Antibody Fv design against a Pseudomonas thioredoxin family protein

The site on this thioredoxin family protein mixes acidic and basic side chains with hydrophobic patches and exposed loop backbone. A binder has to cover the nonpolar surface while finding partners for the polar groups it takes out of water.

Target: MPIRDVSEAEFNRAMHLLGMPALLYVWAPWCAPCRLFSPIYQQTVTPFPGVAAFRINAASAPQIQTALNLATVPAVLAFNRDGKETGRFIGLKNGQQLHEWVLAHLTTPAPPSPR

Starting Fv: VH: QVQLQQSGPGLVKPSGTLSLTCAVSGASSARFYEDSWVRQSPGRGLEWIGGITGFGVTTYSPSLKSRVTMSVDQPKNQFSLHLTSVTAADTAVYYCARSANRKEYWGQGTLVTVSS VL: DIQLTQSPSSLSVSVGDRVTITCRASQAIGKRLAWYQQKPGKAPKLLLYAASLLVSGVPSRFSGSGSGTDFTLTISSLQPEDFATYYCQHYSDDIFFGGGTKVEIK

In silico complex, binder last:
């Protein structure tokens, strides 16, 4: 599936009408590690079937880090088909680490909530 | 249940400002939602005016962008539309809506007539 | 701007008929298309999103298909409560509604 580059509004719209699992990669032009990770995300995620894959540039989406409670980039977030977050990571992963992480978070139940 | 209640004047003078408010009750705790305004007239059909996300990100119809603003009053759970420099072409039924969790909730509509 | 053209503008039909309404986008929009039903004096009601996904509570006689530029709404066996005007809407880069299709009793 091709990865969509989205604005804040487009991502929000996709998420309230979501009918499949989703991934969001948050990056920025000032983020040197993002230059290494952007091709890894593209190459690793595109072959996954049944996933809505997104990429958002924090420079043109100034509220996204606050909206997602993200301190830094690069970051990847996973969501189930109901739009509930199932996991996230900040920083770099290589292709195999990302592949394993995606499998775990698109096929794994949401973590139990504490009481 | 989620309900949207519209308020605002139904008569606006030419060159004035159209102002409407939508109060949301029974809202879900959805993380991703959009509040919007849509208008309908016999000559134009349904026309999306603009939207605002739960995090305050606005988008406006390109044809109306220079005259429209939307705002949110979070304590009152309300959102508002302001359309400036109105003419007879802005006479329409105005609807507010909330989209969340693969559902959409609409207000009942307000006929706004632009007339002297 | 991505325009939507609906066909036909109106239909005269009977209860039990199969109804087909088409919507064409001026540029490809993937599956980012919704269908709405509107009865006189009422707000529009979302029926389908993502071209083919039914909103919870919408009867299964409603179905949608299409991707890219050409989309179809089908009502497999029209019921008395289905006489209404139907609108397509895209939510790609902007939001735009089609001109509507009025489904009337014959």
């Amino acid at each position: 599936m091709p990865i969509r580059d989205v604005s804040e509004a487009e991502f929000n719209r996709a998420m309230h009408l979501l009918g499949m699992p989703a991934l969001l990669y948050v990056w920025a032009p000032w983020c040197a590690p993002c230059r290494l990770f952007s091709p890894i995300y593209q190459q690793t995620v595109t072959p996954f079937p049944g996933v809505a894959a997104f990429r958002i540039n924090a420079a043109s989406a100034p509220q996204i880090q606050t909206a997602l409670n993200l301190a830094t980039v690069p970051a990847v977030l996973a969501f189930n088909r109901d739009g509930k977050e199932t996991g996230r990571f900040i920083g770099l992963k290589n292709g195999q680490q990302l592949h394993e992480w995606v499998l775990a978070h698109l096929t794994t139940p949401a973590p139990p909530s504490p009481r | 249940q989620v309900q949207l209640q519209q308020s605002g004047p139904g008569l606006v003078k030419p060159s004035g400002t159209l102002s409407l408010t939508c109060a949301v009750s029974g809202a879900s705790s959805a993380r991703f939602y959009e509040d919007s305004w849509v208008r309908q007239s016999p000559g134009r059909g349904l026309e999306w005016i603009g939207g605002i996300t739960g995090f305050g990100v606005t988008t406006y119809s390109p044809s109306l962008k220079s005259r429209v603003t939307m705002s949110v009053d979070q304590p009152k759970n309300q959102f508002s539309l302001h359309l400036t420099s109105v003419t007879a072409a802005d006479t329409a039924v105005y609807y507010c809506a909330r989209s969340a969790n693969r559902k959409e909730y609409w207000g009942q509509g307000t006929l706004v007539t632009v007339s002297s | 701007d991505i325009q939507l053209t609906q066909s036909p503008s109106s239909l005269s039909v009977s209860v039990g008929d199969r109804v087909t309404i088409t919507c064409r986008a001026s540029q490809a929009i993937g599956k980012r298309l919704a269908w709405y039903q509107q009865k006189p004096g009422k707000a529009p009601k979302l029926l389908l999103y993502a071209a083919s996904l039914l909103v919870s509570g919408v009867p299964s006689r409603f179905s949608g298909s299409g991707s890219g530029t050409d989309f179809t709404l089908t009502i497999s066996s029209l019921q008395p409560e289905d006489f209404a005007t139907y609108y397509c809407q895209h939510y790609s880069d902007d939001i735009f509604f089609g001109g509507g299709t009025k489904v009337e009793i014959k």

All structures and effects on binding here are computed, and none has been tested experimentally. Binder residues carry VH or VL, numbered sequentially along each chain, and unprefixed residues are the target's. Each design is made from, and compared with, the best so far, called the template.

Design 1. The VH E34D/F55Y/R102L and VL S92N substitutions are predicted to reduce affinity sharply. In the template, VH E34 forms a salt bridge with R13, VH F55 rests on A67, and VH R102 pairs with D82, which leucine cannot do. No reliable pose emerges, so the new contacts are unknown.

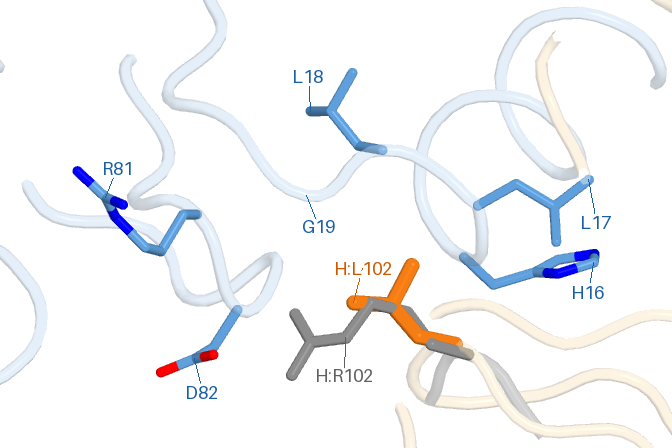
VH R102L near H16, L18, R81 and D82, with the old side chain gray, the new one orange and target residues blue. In every panel, a dashed line is a polar contact in that particular model; only those that persist from model to model count as bonds in the text.

Design 2. Against the target, VH F32Y/E34W/R102N makes for a much worse predicted binder. The pose shifts, the salt bridges to R13 and D82 disappear, and VH Y32 leaves F11, N12 and M15, keeping F79 and reaching L68. Lost charge pairing and disturbed packing may both contribute.

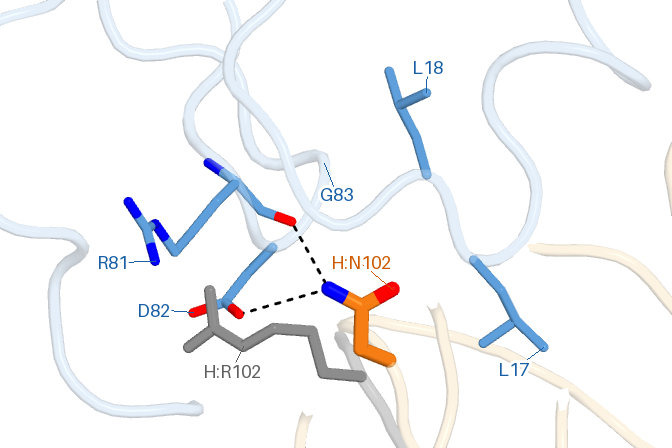
VH R102N near L17, L18, R81 and D82, with the old binder laid onto the new pose.

Design 3. Flagging VH S99T and VL R32F: probably looser than the template, as modeled. VH T99 adds contact with L17, and VL F32 removes a positive charge beside R4 while reaching A14 and F54. However, VH R102 lets go of L17 and L18, which may outweigh those gains.

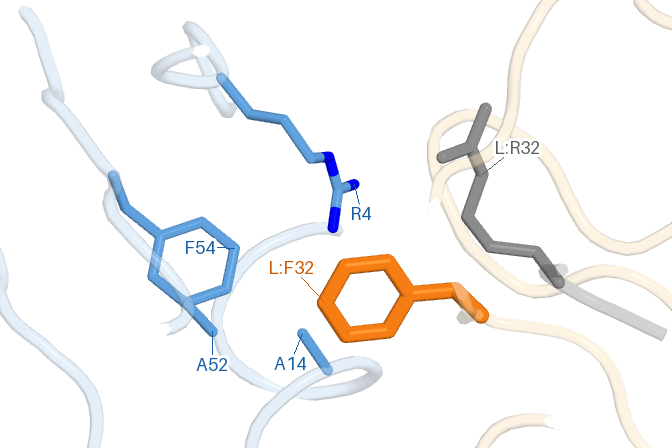
VL R32F with R4, A14, A52 and F54.

Design 4. The VH G54S and VL G30D/S92G/D93E substitutions enhance predicted affinity. VH S54 hydrogen-bonds to N12, the longer VL E93 reaches S7, and the CDR-L3 backbone at VL G92 and VL E93 hydrogen-bonds to R13. VH F55 also gains F11 and I64, while VL D30 makes no lasting contact. The added hydrogen bonds plausibly help, and this becomes the template.

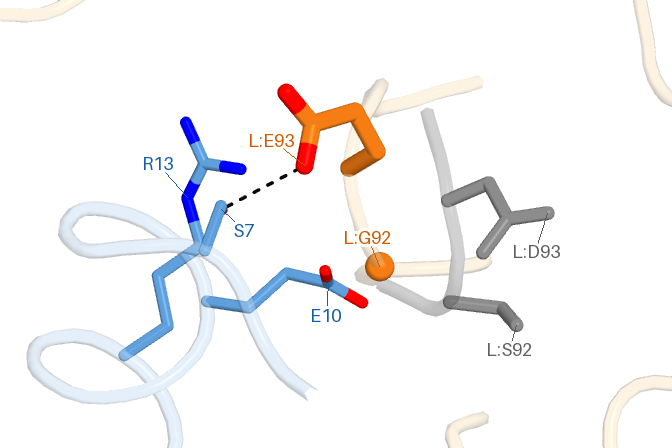
VL S92G/D93E with S7, E10 and R13.

Design 5. VH E34R/F55W makes for a far worse binder in the model, with no dependable pose. Arginine puts a positive charge where VH E34 pairs with R13, and tryptophan may be too large for the space VH F55 fills among F11, N12, I64 and A67. Either could be responsible.

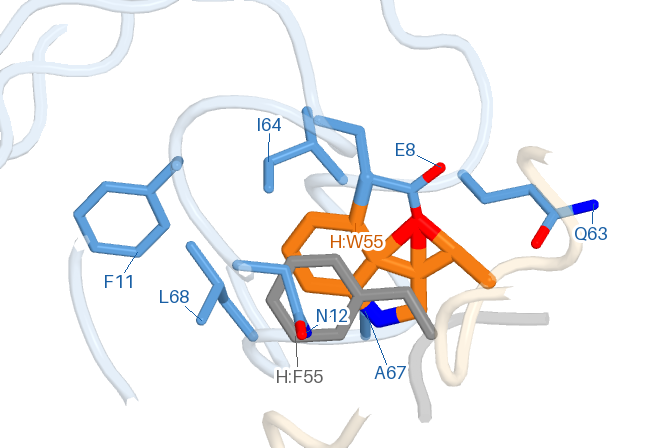
VH F55W with F11, N12, I64 and A67.

Design 6. Flagging VH S99T/R102K and VL L53N: expected to bind more tightly than the template. In CDR-H3, the added methyl of VH T99 turns a glancing contact with H16 into packing against H16 and L17. VH K102 gives up arginine's packing but keeps the D82 salt bridge and the hydrogen bonds to the backbone of H16, L18 and R81. VL N53 only grazes G19, and VL R32 gains a salt bridge with E10. All three substitutions carry forward, their separate effects unresolved.

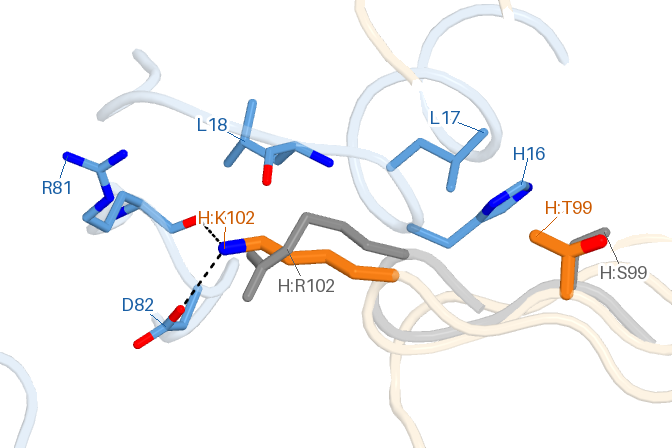
VH S99T/R102K with H16, L17, L18, R81 and D82.

Design 7. The VH R31H and VL Y91V substitutions greatly reduce computed affinity. VH H31 loses the salt bridge to E85, and the small VL V91 touches R13 where tyrosine covers L17. VH F55 also loses F11 and N12, suggesting that the disturbance spreads.

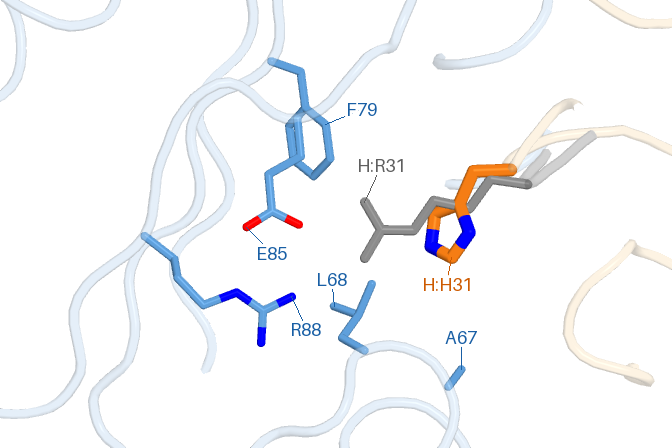
VH R31H with A67, L68, E85 and R88.

Design 8. VH E34Q/V57K/T99H with VL G92Q makes for a much worse predicted binder. Two partners of R13, VH E34 and VL G92, change at once, as do side chains lying against E8, Q63, H16 and L17. The pose is too uncertain to show which loss matters.

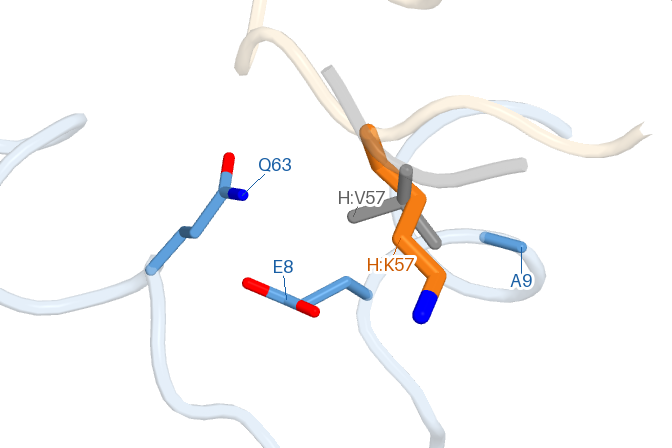
VH V57K with E8, A9 and Q63.

Design 9. Flagging VH T53D/K102R and VL G92S/E93G: predicted to be looser than the template. VL S92 loses the backbone hydrogen bond to R13, and VL G93 has no side chain to offer S7. VH D53 drops A9, while VH R102 regains packing but loses the bond to R81. A thinner hydrogen-bond network is a plausible cause.

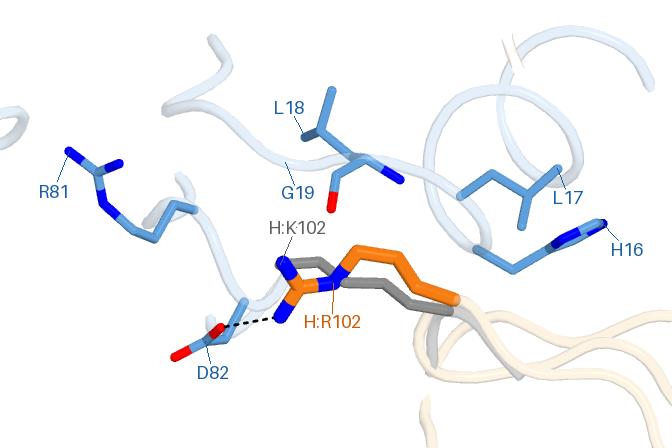
VH K102R with H16, L17, L18, G19, R81 and D82.

Design 10. The VH G56H/V57K/T99W and VL E93K substitutions are roughly neutral for predicted affinity. VH K57 loses Q63, VH W99 loses L17, and VL K93 loses S7, while VH H56 stays peripheral. New backbone hydrogen bonds, from VH Y33 to N12 and VH A100 to H16, may compensate. The template stays.

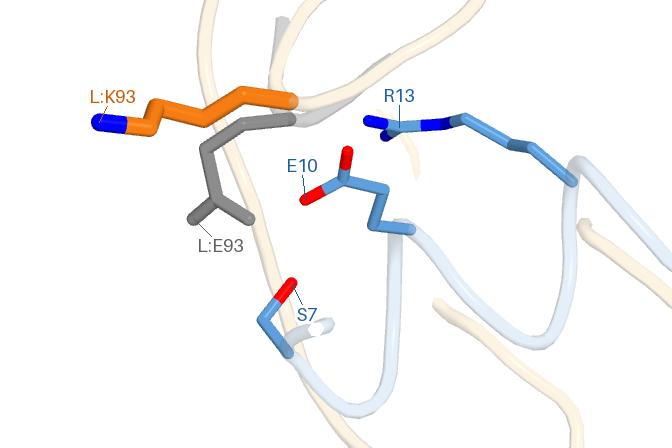
VL E93K with S7, E10 and R13.

Design 11. VH R31L/N101E/E104Q with VL R32F makes for an essentially unchanged binder in the model. VH L31 gives up the E85 salt bridge, but VH E101 gains one with K84, plus a backbone hydrogen bond to H16. VL F32 trades the E10 salt bridge for contact with A14 and F54, and VH Q104 stays off the target. Gains and losses may cancel, and nothing is kept.

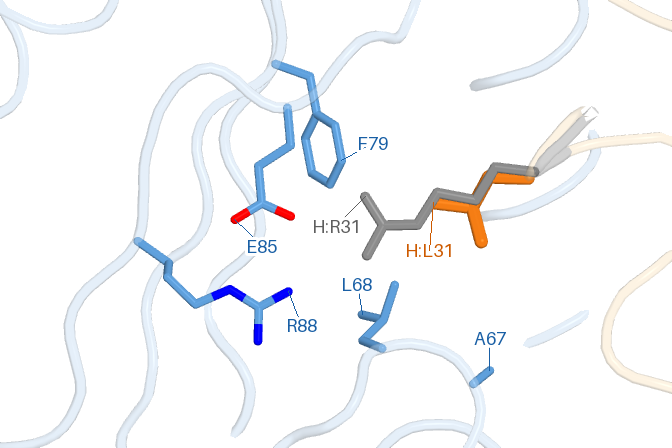
VH R31L with A67, L68, E85 and R88.

Design 12. Flagging VH Y33W/G56A/K102R: computed to be looser than the template. VH W33 and VH A56 only skim the target, like the residues they replace. VH R102 keeps D82 and touches L17 but lacks lysine's hydrogen bonds to the L18 and R81 backbone, the most visible cost.

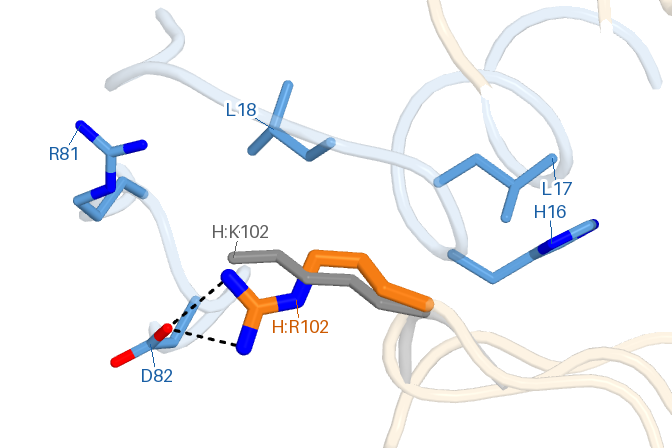
VH K102R with H16, L17, L18, R81 and D82.

Design 13. The VH T53N/N101E substitutions are predicted to enhance affinity. VH N53 keeps N12 and loses A9. Where VH N101 only brushes H16, glutamate bonds to it backbone to backbone and pairs with K84, as in design 11. That pairing is an attractive explanation, though neither substitution is tested alone. Both enter the template.

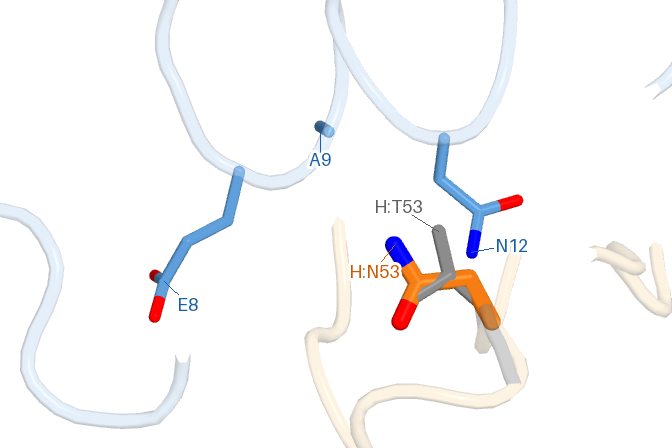
VH T53N with E8, A9 and N12.

Design 14. VH N53H with VL Y91F/E93R makes for a worse predicted binder. VH H53 adds hydrogen bonds to N12 and R13, VL R93 exchanges the S7 bond for a salt bridge with E10, and VL F91 moves from L17 to R13. Much of this looks favorable, so the contacts do not readily explain the result.

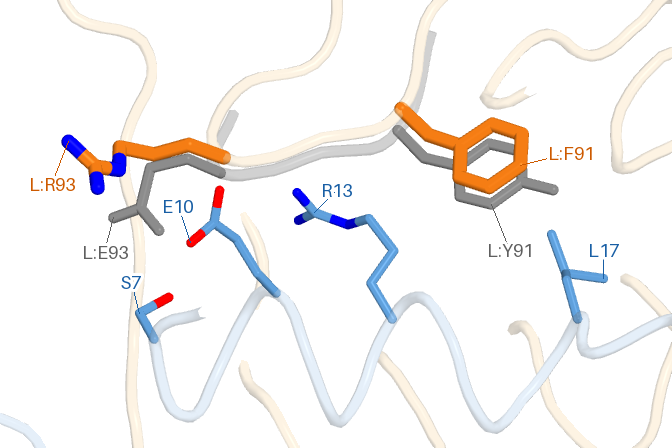
VL Y91F/E93R with S7, E10, R13 and L17.

Design 15. Flagging VH F32Y/K102P and VL Y91I: expected to be far looser than the template. Proline has neither a charge nor a backbone NH, and VH P102 loses the D82 salt bridge and all of lysine's hydrogen bonds. VH Y32 trades H16 for L68 and brings a hydroxyl to a nonpolar patch, while VL I91 retains L17. The proline is the likeliest cause, though not isolated.

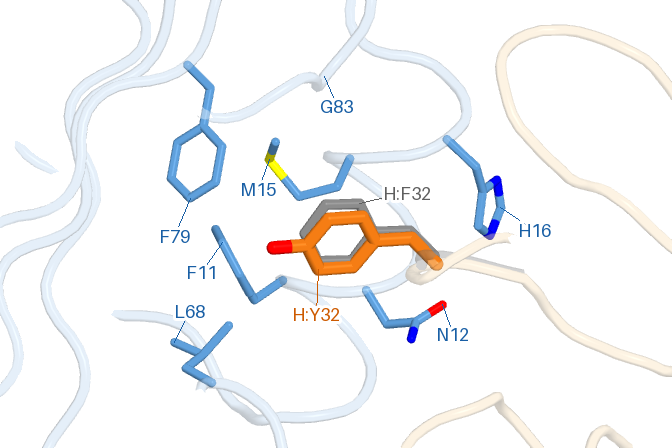
VH F32Y with F11, M15, H16, L68 and F79.

Design 16. The VH E34A and VL Y49F substitutions reduce predicted affinity. In the framework, VL F49 lies against L17 as tyrosine does. VH A34 touches H16 but cannot pair with R13, which also loses its hydrogen bond from VH T59. The weaker hold on R13 probably explains the decline.

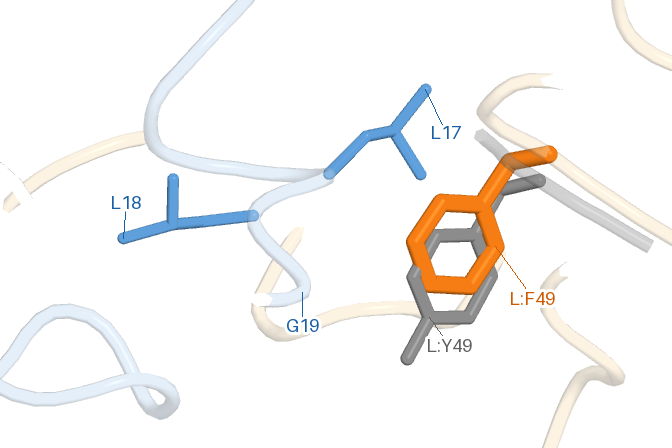
VL Y49F with L17, L18 and G19.

Design 13 is the best overall, with a confidently modeled interface and far better predicted binding than the start. It carries VH T53N/G54S/S99T/N101E/R102K and VL G30D/L53N/S92G/D93E.

Final Fv: VH: QVQLQQSGPGLVKPSGTLSLTCAVSGASSARFYEDSWVRQSPGRGLEWIGGINSFGVTTYSPSLKSRVTMSVDQPKNQFSLHLTSVTAADTAVYYCARTAEKKEYWGQGTLVTVSS VL: DIQLTQSPSSLSVSVGDRVTITCRASQAIDKRLAWYQQKPGKAPKLLLYAASNLVSGVPSRFSGSGSGTDFTLTISSLQPEDFATYYCQHYGEDIFFGGGTKVEIK

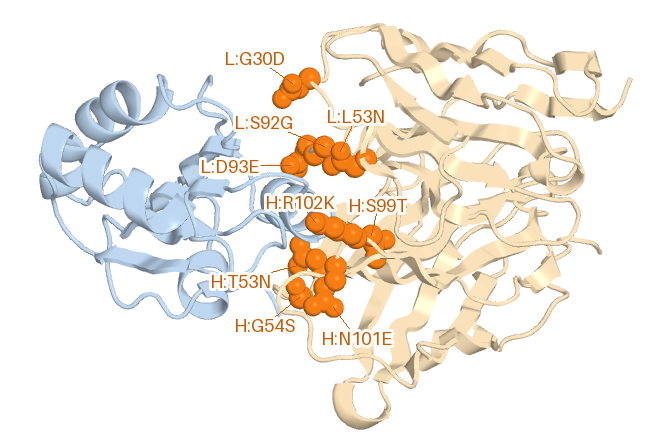
The final complex, with the target pale blue, the binder pale orange and side chains that differ from the start as orange spheres.

Because substitutions always come in groups, preferences at single positions are inferences. The predictions favor surrounding the helical N12 and R13 with polar partners: glutamate at VH 34, hydroxyls at VH 54 and VH 59, and the backbone of VL G92 and VL E93. Around H16 and the neighboring target loops, they favor threonine at VH 99, glutamate at VH 101 for K84, and a positive charge at VH 102 for D82, preferably lysine. Nonpolar cover comes from VH F32 and VH F55 around F11, and from VL Y49 and VL Y91 on L17.

The predictions argue against replacing VH E34 or VL Y91, removing the charge at VH 102, or enlarging either of those phenylalanines, since every design that does so fares worse. VH 31, VH 57 and the side chain at VL 93 appear more tolerant, at least when other contacts are gained.